The target is a bacterial MaoC-like domain-containing protein.

Target sequence: MSDAVPDQIYFEDIEVGDSIPELEKSPTSQQLVQWAAGSGDFYQIHYDTSYAQDTGLDDIIVHGALKHAFLGELLWRFAGPEGQVKRVQCSYRGMDPAAQGRESAQEKKFTLRGTVTRKYTEGERNIVELDIEGVRDDGSVSTPGQGVVVLPSRS

Starting binder sequence: SDEELEEKILKLISKIKPKKKGDEETMTMDVDGDDDDDEEEVKLFQLLMVMASRFAVAIGKNPKAAAKRFLEILKAQQ

Predicted structure:
């Protein structure tokens, strides 16, 4: 609730190679249950530890589609109230854990980050392309992707 | 009306496309149209992504249920 609307960044303020503000998530089993209820994706690896372990996993894992939404929020925060998110693409190259039960104090962090790879003007639109990724606590990338944002000009 | 808004939400959800590329699964959301557009539609889509991310409101396999859930959250936040 305390997430303030980000200050607007402008096309002229960024350069290729810039990192955008990171977004940190701590997914929980409750969130995965909510996602299952809304999406209809009740595959048991997302909420049943014994089932997940029987398939070879250490524990339950976050839905891929939920991680895609995390990357969408990363870009939305970058784009700001006057910008637009035009594309969010990612690949599921690894699995990410969620905190269960009373583990909320022992969060399993998932960091969303991005780097500007191109910027250009197309008509009146200021296009920014980014590499984006979801990263585990150990620094490995489980969810690489690409994004496109439109930013306003200062003038 | 609620029915018109629900229909717009359903249309937007359909733009989120899972794909397989070789052995790798991907997910793409793309609202990249050259023309213009309905700026309202883009803002609504962005809100859907944020709601999914922050509240685990799913947009996946049951788009009609997702649209109804989104409407409930929107009304509760008024």
């Amino acid at each position: 609730m305390s997430d303030a609307v980000p200050d607007q960044i402008y096309f002229e303020d960024i350069e290729v190679g810039d990192s955008i503000p990171e977004l940190e998530k701590s997914p929980t089993s409750q969130q995965l249950v909510q996602w299952a209820a809304g999406s209809g994706d009740f595959y048991q690896i997302h909420y049943d530890t014994s089932y997940a372990q029987d398939t070879g996993l250490d524990d339950i894992i976050v839905h891929g589609a939920l991680k895609h939404a995390f990357l969408g929020e990363l870009l939305w925060r970058f784009a700001g109230p006057e910008g637009q998110v035009k594309r969010v693409q990612c690949s599921y190259r690894g699995m990410d854990p969620a905190a269960q039960g009373r583990e909320s104090a022992q969060e399993k962090k998932f960091t969303l980050r991005g780097t500007v790879t191109r910027k250009y003007t197309e008509g009146e639109r200021n296009i920014v392309e980014l590499d984006i990724e979801g990263v585990r606590d150990d620094g490995s990338v489980s969810t690489p992707g690409q994004g496109v944002v439109v930013l306003p000009s200062r003038s | 009306s609620d029915e018109e808004l629900e229909e717009k939400i359903l249309k937007l959800i359909s733009k989120i496309k899972p794909k397989k590329k070789g052995d790798e699964e991907t997910m793409t959301m793309d609202v990249d149209g050259d023309d213009d557009d309905d700026e309202e539609e883009v803002k609504l889509f962005q809100l859907l992504m944020v709601m999914a991310s922050r509240f685990a409101v799913a947009i996946g396999k049951n788009p009609k249920a997702a649209a109804k859930r989104f409407l409930e959250i929107l009304k509760a936040q008024q």

All structures and binding effects described here come from computation, not measurement.

## Trial 1: Position 24

Problem: What does Glu24Asp, in the binder's second strand, do to the starting design?

Solution: Predicted binding is essentially unchanged. Glu24 rests against target Ser91 and forms a salt bridge with Arg93. Aspartate keeps the charge on a shorter side chain, but the variant cannot be placed reliably, so the bridge's fate is unknown. The starting design remains the baseline.

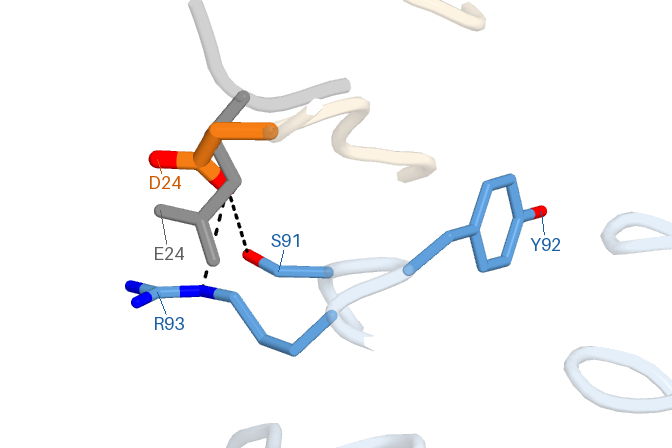
Glu24Asp, with the old side chain gray, the new one orange, and target Ser91, Tyr92 and Arg93 blue. These views use one predicted model apiece and draw its polar contacts as dashes; the discussion ignores those that don't recur across predictions.

## Trial 2: Strand and helix

Problem: How does the binder fare with Met27Tyr + Asp30Glu + Glu39Leu + Ser53Tyr?

Solution: Predicted affinity falls, and the edits are dropped. In the baseline, Met27 lies against target Ala65, His68 and Tyr92, Asp30 pairs with target Arg87, and Glu39 grazes target Gln84. Ser53, in the second helix, hydrogen-bonds to target Lys25 and Glu73. Tyrosine may be too bulky there, but four edits and an uncertain pose leave the cause open.

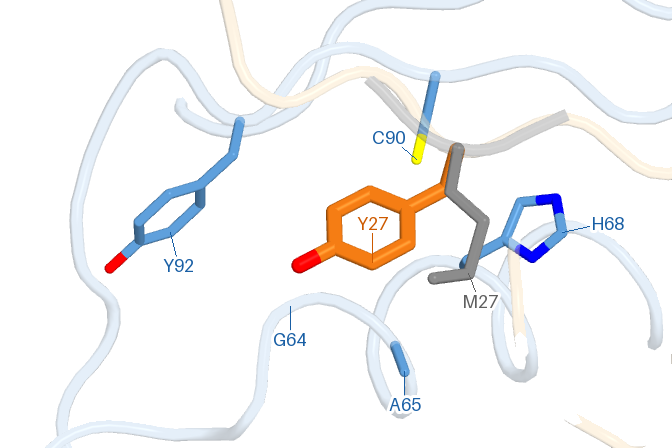
Met27Tyr with target Ala65, His68 and Tyr92.

## Trial 3: Position 27

Problem: What if Met27Trp alone puts a large ring on the binder's strand?

Solution: The edit is predicted to be neutral and is not kept. Besides its side-chain contacts, Met27 makes a backbone hydrogen bond with target Cys90. The variant's placement is unclear, so this does not establish that tryptophan fits the same site.

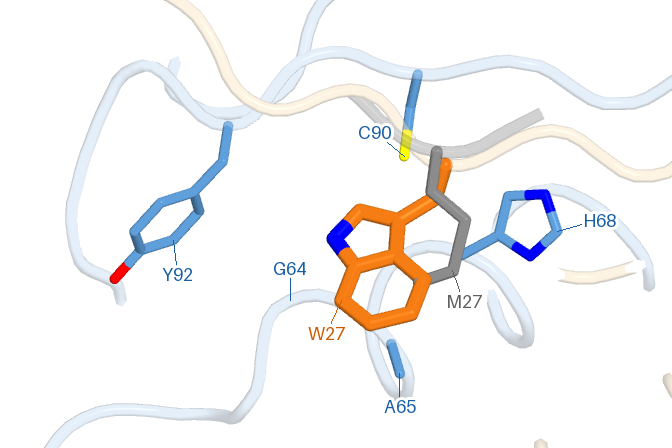
Met27Trp with target His68, Cys90 and Tyr92.

## Trial 4: Position 49

Problem: What follows from Met49Arg in the binder's second helix?

Solution: The variant is a poorer predicted binder and is set aside. Met49 makes a hydrophobic contact with target Val85. Arginine's position is unresolved, but burying a charge against this nonpolar surface is plausibly costly.

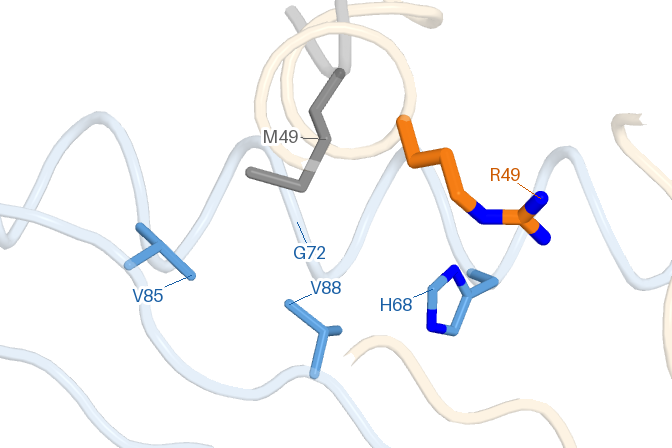
Met49Arg with target His68, Gly72, Val85 and Val88.

## Trial 5: Position 56

Problem: How does Ala56Glu, in the loop after that helix, affect the binder?

Solution: Predicted affinity rises sharply, and this becomes the baseline. Ala56 touches target Gln31, whereas Glu56 has no lasting partner. Elsewhere, binder Ser53 gains a backbone hydrogen bond to target Lys25, and binder Phe55 meets target Gln31 and Leu66. Binder Asp32 and Gln46 lose contacts with target Arg125 and Gln84, respectively. The benefit may be indirect, through a shift in how the binder sits, since glutamate's own contacts do not explain it.

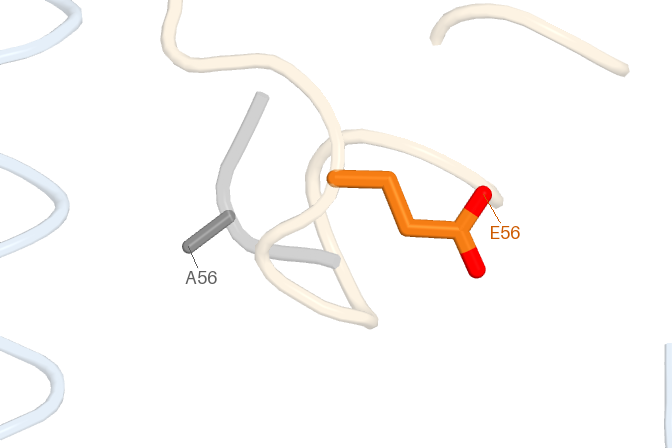
Ala56Glu, with the old binder overlaid on the new pose and no target residue near enough to draw.

## Trial 6: Position 30

Problem: Does removing a charge from the binder's strand with Asp30Asn matter?

Solution: Predicted affinity holds about level, and the baseline stays. Asn30 still touches target Arg87 but loses the salt bridge. Binder Gly33 and Phe45 gain contacts with target Arg125 and Val85, while binder Met29 and Met49 lose packing against target Val88. The bridge appears dispensable, or its loss is offset.

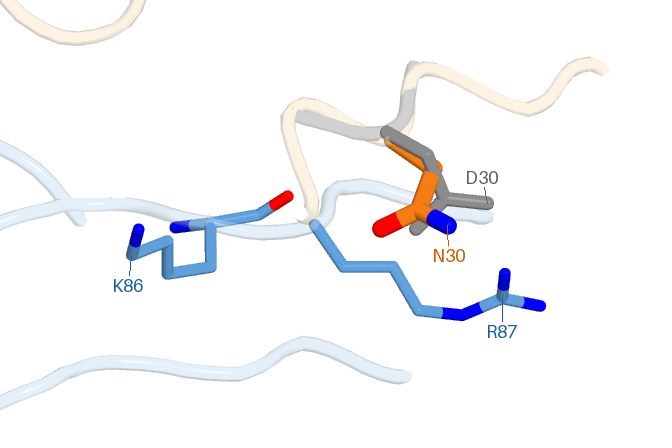
Asp30Asn with target Lys86 and Arg87.

## Trial 7: Position 45

Problem: What comes of Phe45Leu, which trades a ring for a branched side chain in the binder's second helix?

Solution: Predicted binding is improved, and the edit is carried forward. Neither residue touches the target consistently. Binder Asp32 now meets target Lys86 and regains its bridge to Arg125, and binder Lys43 hydrogen-bonds to the backbone of target Pro81, although contacts with target Trp76 and Gly72 are lost. Leucine may let the helix settle differently.

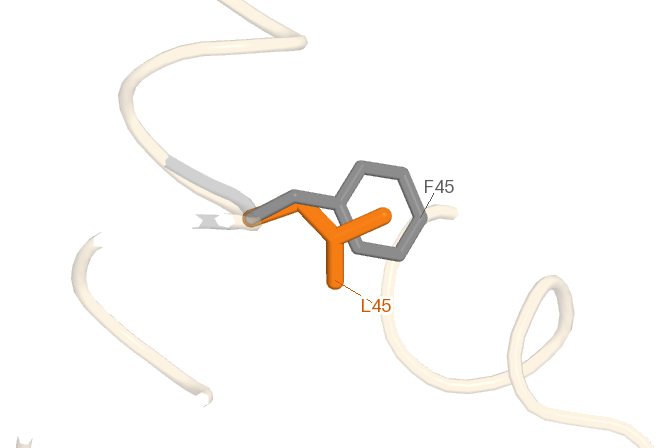
Phe45Leu, with no target residue close enough to show.

## Trial 8: Strand and loop

Problem: How does the binder respond to Glu24Asp + Met29Arg + Asp30Asn + Asp32Asn?

Solution: The combination is predicted to be strongly deleterious and is discarded. No dependable pose emerges. Glu24Asp and Asp30Asn are each neutral on earlier baselines, which casts suspicion on the other two. Met29 lies against target Lys86 and Arg87, where arginine could be repelled, and Asn32 lacks the charge for a salt bridge to target Arg125.

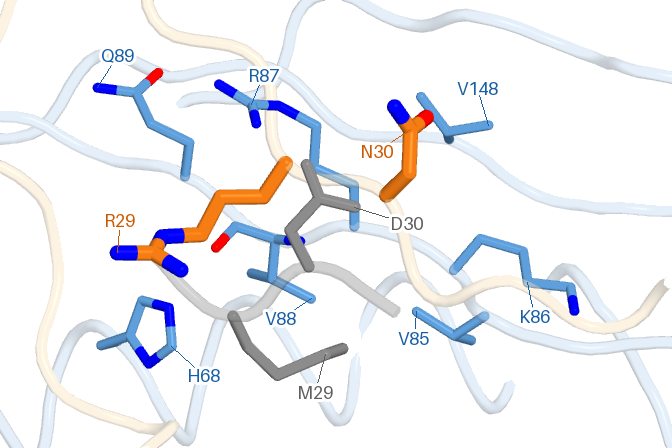
Met29Arg + Asp30Asn overlaid on the earlier pose, with target Lys86, Arg87 and Val88.

## Trial 9: Strand and position 58

Problem: What is the effect of Glu24Tyr + Thr26Gln + Asp30Leu + Ala58Thr on the binder?

Solution: Predicted affinity decreases greatly, so the baseline stands. Tyr24 touches target Arg93 instead of Ser91, Gln26 hydrogen-bonds to target Ser91, and Thr58 adds hydrogen bonds to the backbone of target Gly38 and Ser39. However, the salt bridges to target Arg87 and Arg125 vanish, as does packing by binder Val31 and Asp32 against target Lys86. No single edit can be blamed, but new hydrogen bonds evidently need not make a better design.

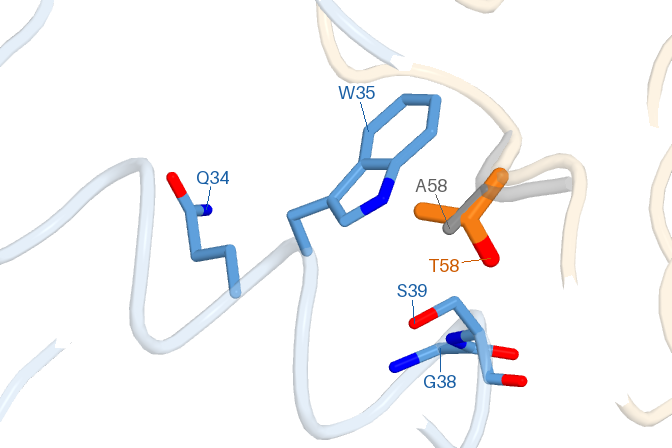
Ala58Thr with target Trp35, Gly38 and Ser39.

## Trial 10: Loops and helix

Problem: Where does Asp32Met + Asp37Val + Val42Ile + Phe55Gly leave the binder?

Solution: It is a better predicted binder, and all four edits enter the baseline. Met32 gives up the bridge to target Arg125 but lies against Lys86 and Val148. Ile42 keeps its contact with target Gln84 and also reaches Lys86. Val37, like the aspartate before it, has no steady partner, and Gly55 loses the ring's contacts with target Gln31, Leu66 and Phe70. Lysine's long hydrocarbon stem can support nonpolar packing, which may explain the gain, though no edit is isolated.

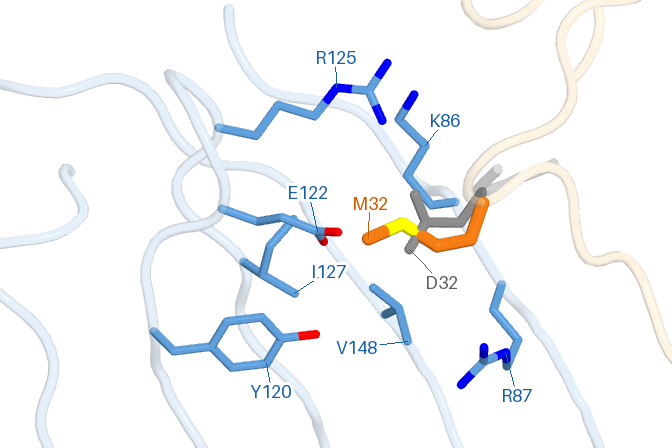
Asp32Met with target Lys86, Arg125 and Val148.

## Trial 11: Position 54

Problem: What happens with Arg54Trp at the end of the binder's second helix?

Solution: Predicted binding is about the same, and arginine stays. Arg54 forms a salt bridge with target Glu73 but sits near the like-charged target Arg77. Trp54 touches and hydrogen-bonds to that same glutamate. Losing both an attraction and a repulsion may roughly balance out.

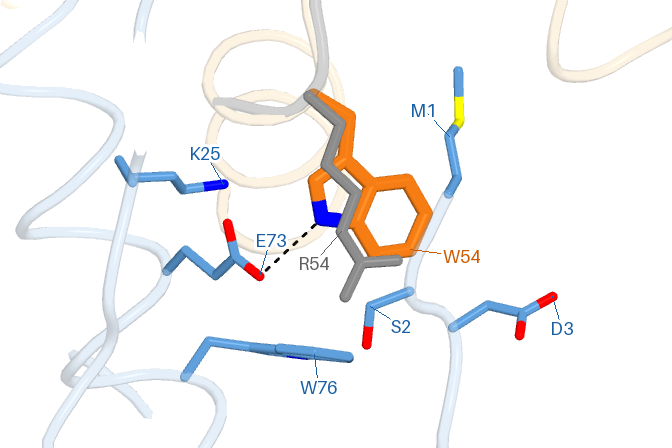
Arg54Trp with target Asp3, Lys25, Glu73 and Trp76.

## Trial 12: Across the interface

Problem: How does a binder carrying Met29Asp + Glu39Gln + Ala52Leu + Ala58His compare?

Solution: Predicted affinity falls steeply, and nothing is kept. In the baseline, Met29 covers target Val85, Lys86 and Arg87, Glu39 hydrogen-bonds to target Gln84, and both alanines sit against target Trp35. Lost nonpolar contact or crowding at the tryptophan could be responsible, but the variant's pose is too uncertain to tell.

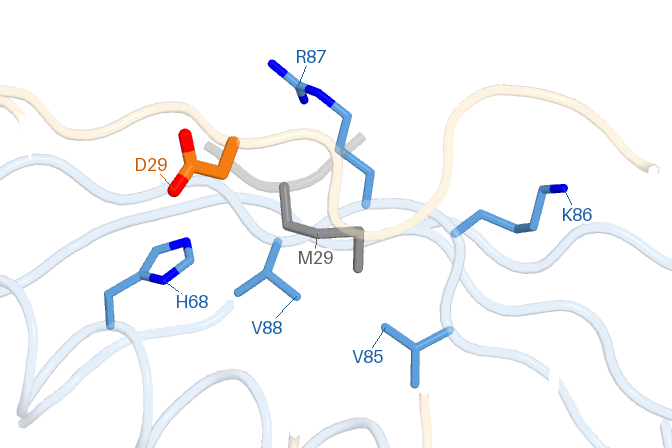
Met29Asp with target Val85, Lys86, Arg87 and Val88.

## Trial 13: Position 27 again

Problem: Does the binder's strand respond to Met27Leu?

Solution: This edit is predicted to be neutral, leaving the baseline in place. Leu27 retains contact with target Ala65 and His68 and the backbone bond to Cys90, but no longer reaches Tyr92. A similarly sized hydrophobic side chain seems to serve about as well.

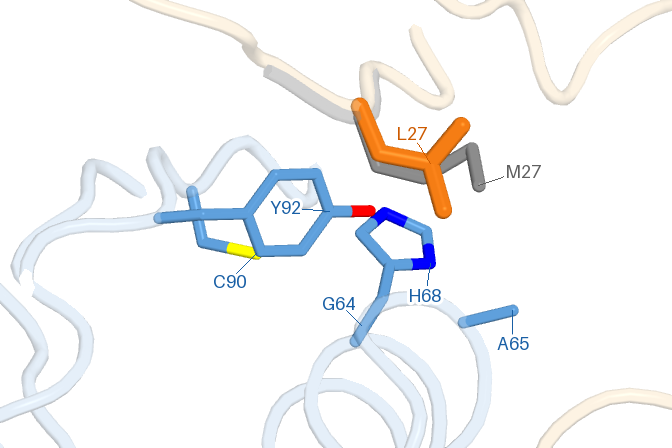
Met27Leu with target Ala65, His68, Cys90 and Tyr92.

## Trial 14: Strand, helix and loop

Problem: What does Glu24Arg + Val50Glu + Ser53Asn + Ile59Val do to the binder?

Solution: It becomes a much poorer predicted binder, and the set is rejected. In the baseline, Glu24 hydrogen-bonds to target Ser91, and Ile59 only brushes the target. Val50 touches target Glu73 and Trp76, while Ser53 nestles against target Ala69, Phe70 and Glu73. Glu50 might repel the target's glutamate, and Asn53 might be too large. Without a trustworthy pose, both ideas are conjecture.

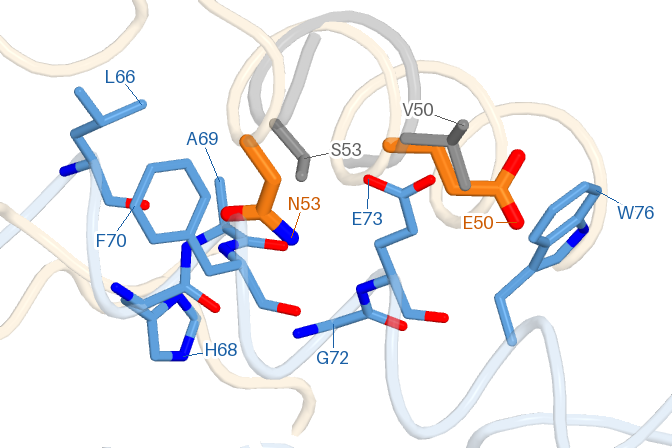
Val50Glu + Ser53Asn overlaid on the earlier pose, with target Ala69, Phe70, Glu73 and Trp76.

## Trial 15: Position 30 again

Problem: Threonine often suits strands, so what does Asp30Thr do in the binder?

Solution: Predicted affinity hardly moves, and aspartate is retained. Thr30 touches target Arg87 without a salt bridge, and binder Met29 loses contact with target Val85. As with asparagine, the charge here appears optional.

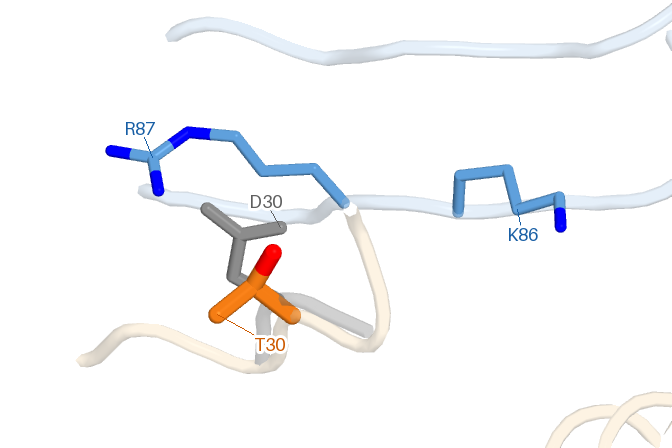
Asp30Thr with target Lys86 and Arg87.

## Trial 16: Position 52

Problem: What results when Ala52Val enlarges a side chain on the binder's second helix?

Solution: Predicted binding is reduced, so alanine stays. Val52 keeps the contact with target Trp35 and adds Ala69, but binder Gln46 parts from target Trp76. Valine's branching may crowd the site, and it generally suits helices less well than alanine.

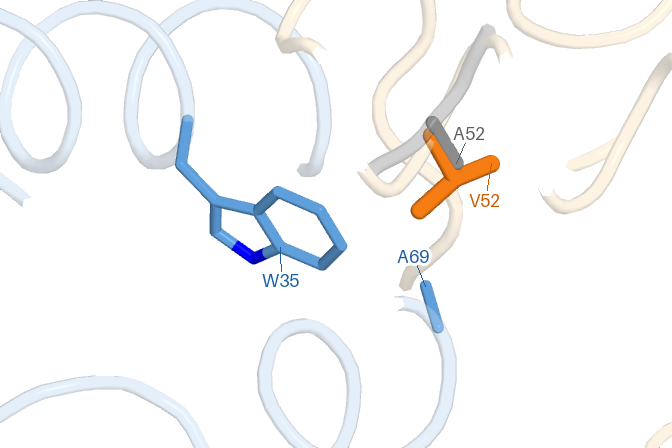
Ala52Val with target Trp35 and Ala69.

## Trial 17: Position 62

Problem: How does Asn62Thr, in the loop following the binder's second helix, turn out?

Solution: Predicted binding is effectively unchanged, and the edit is not adopted. Thr62 preserves the backbone bond to target Ser39 and adds side-chain hydrogen bonds to the backbone of target Gly38 and Ser39, while binder Gln46 loses contact with target Trp76. The new bonds may do little more than replace bonds to water.

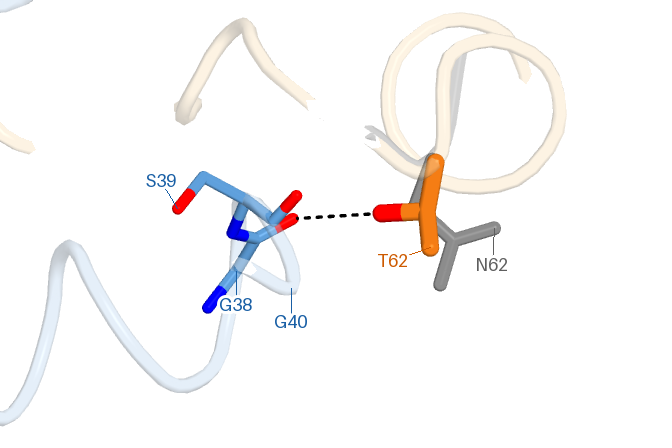
Asn62Thr with target Gly38, Ser39 and Gly40.

## The resulting design

The best design comes from trial 10 and carries Asp32Met + Asp37Val + Val42Ile + Phe45Leu + Phe55Gly + Ala56Glu. It is a far better predicted binder than the start, with a confidently modelled interface.

Final sequence: SDEELEEKILKLISKIKPKKKGDEETMTMDVMGDDDVDEEEIKLLQLLMVMASRGEVAIGKNPKAAAKRFLEILKAQQ

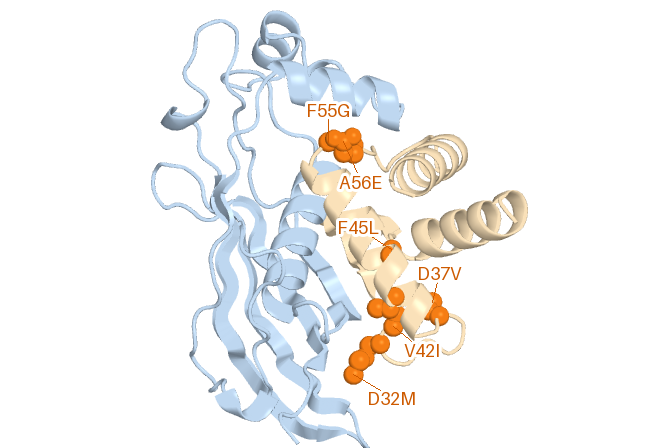
The final complex, with the target pale blue, the binder pale orange, and side chains that differ from the start as orange spheres.

## What the predictions favor

The predictions favor a binder strand whose backbone, at positions 25, 27, 29 and the adjoining 31, pairs with target Tyr92, Cys90, Val88 and Lys86. Methionine or leucine serves at 27, and methionine is the safest choice at 29, where both sets containing a charged replacement fare much worse. Position 30 needs no charge. Nonpolar residues at 32 and 42, around target Lys86, are favored as part of a combined change.

Along the binder's helix, the best model has Gln46 hydrogen-bonding to the backbone of target Val85, hydrophobic residues at 49 and 50, and a small, polar Ser53 bonding to target Lys25 and Glu73. Alanines at 52 and 58 sit against target Trp35, and the backbone at 61 and 62 holds target Ser39. Binder Leu45 and Glu56 improve predicted binding without steady target contacts of their own.

The predictions argue against arginine at 49 and valine at 52. With less certainty, because the evidence comes from combined edits, they also discourage a charge at 29 or 50 and larger side chains at 53 or 58.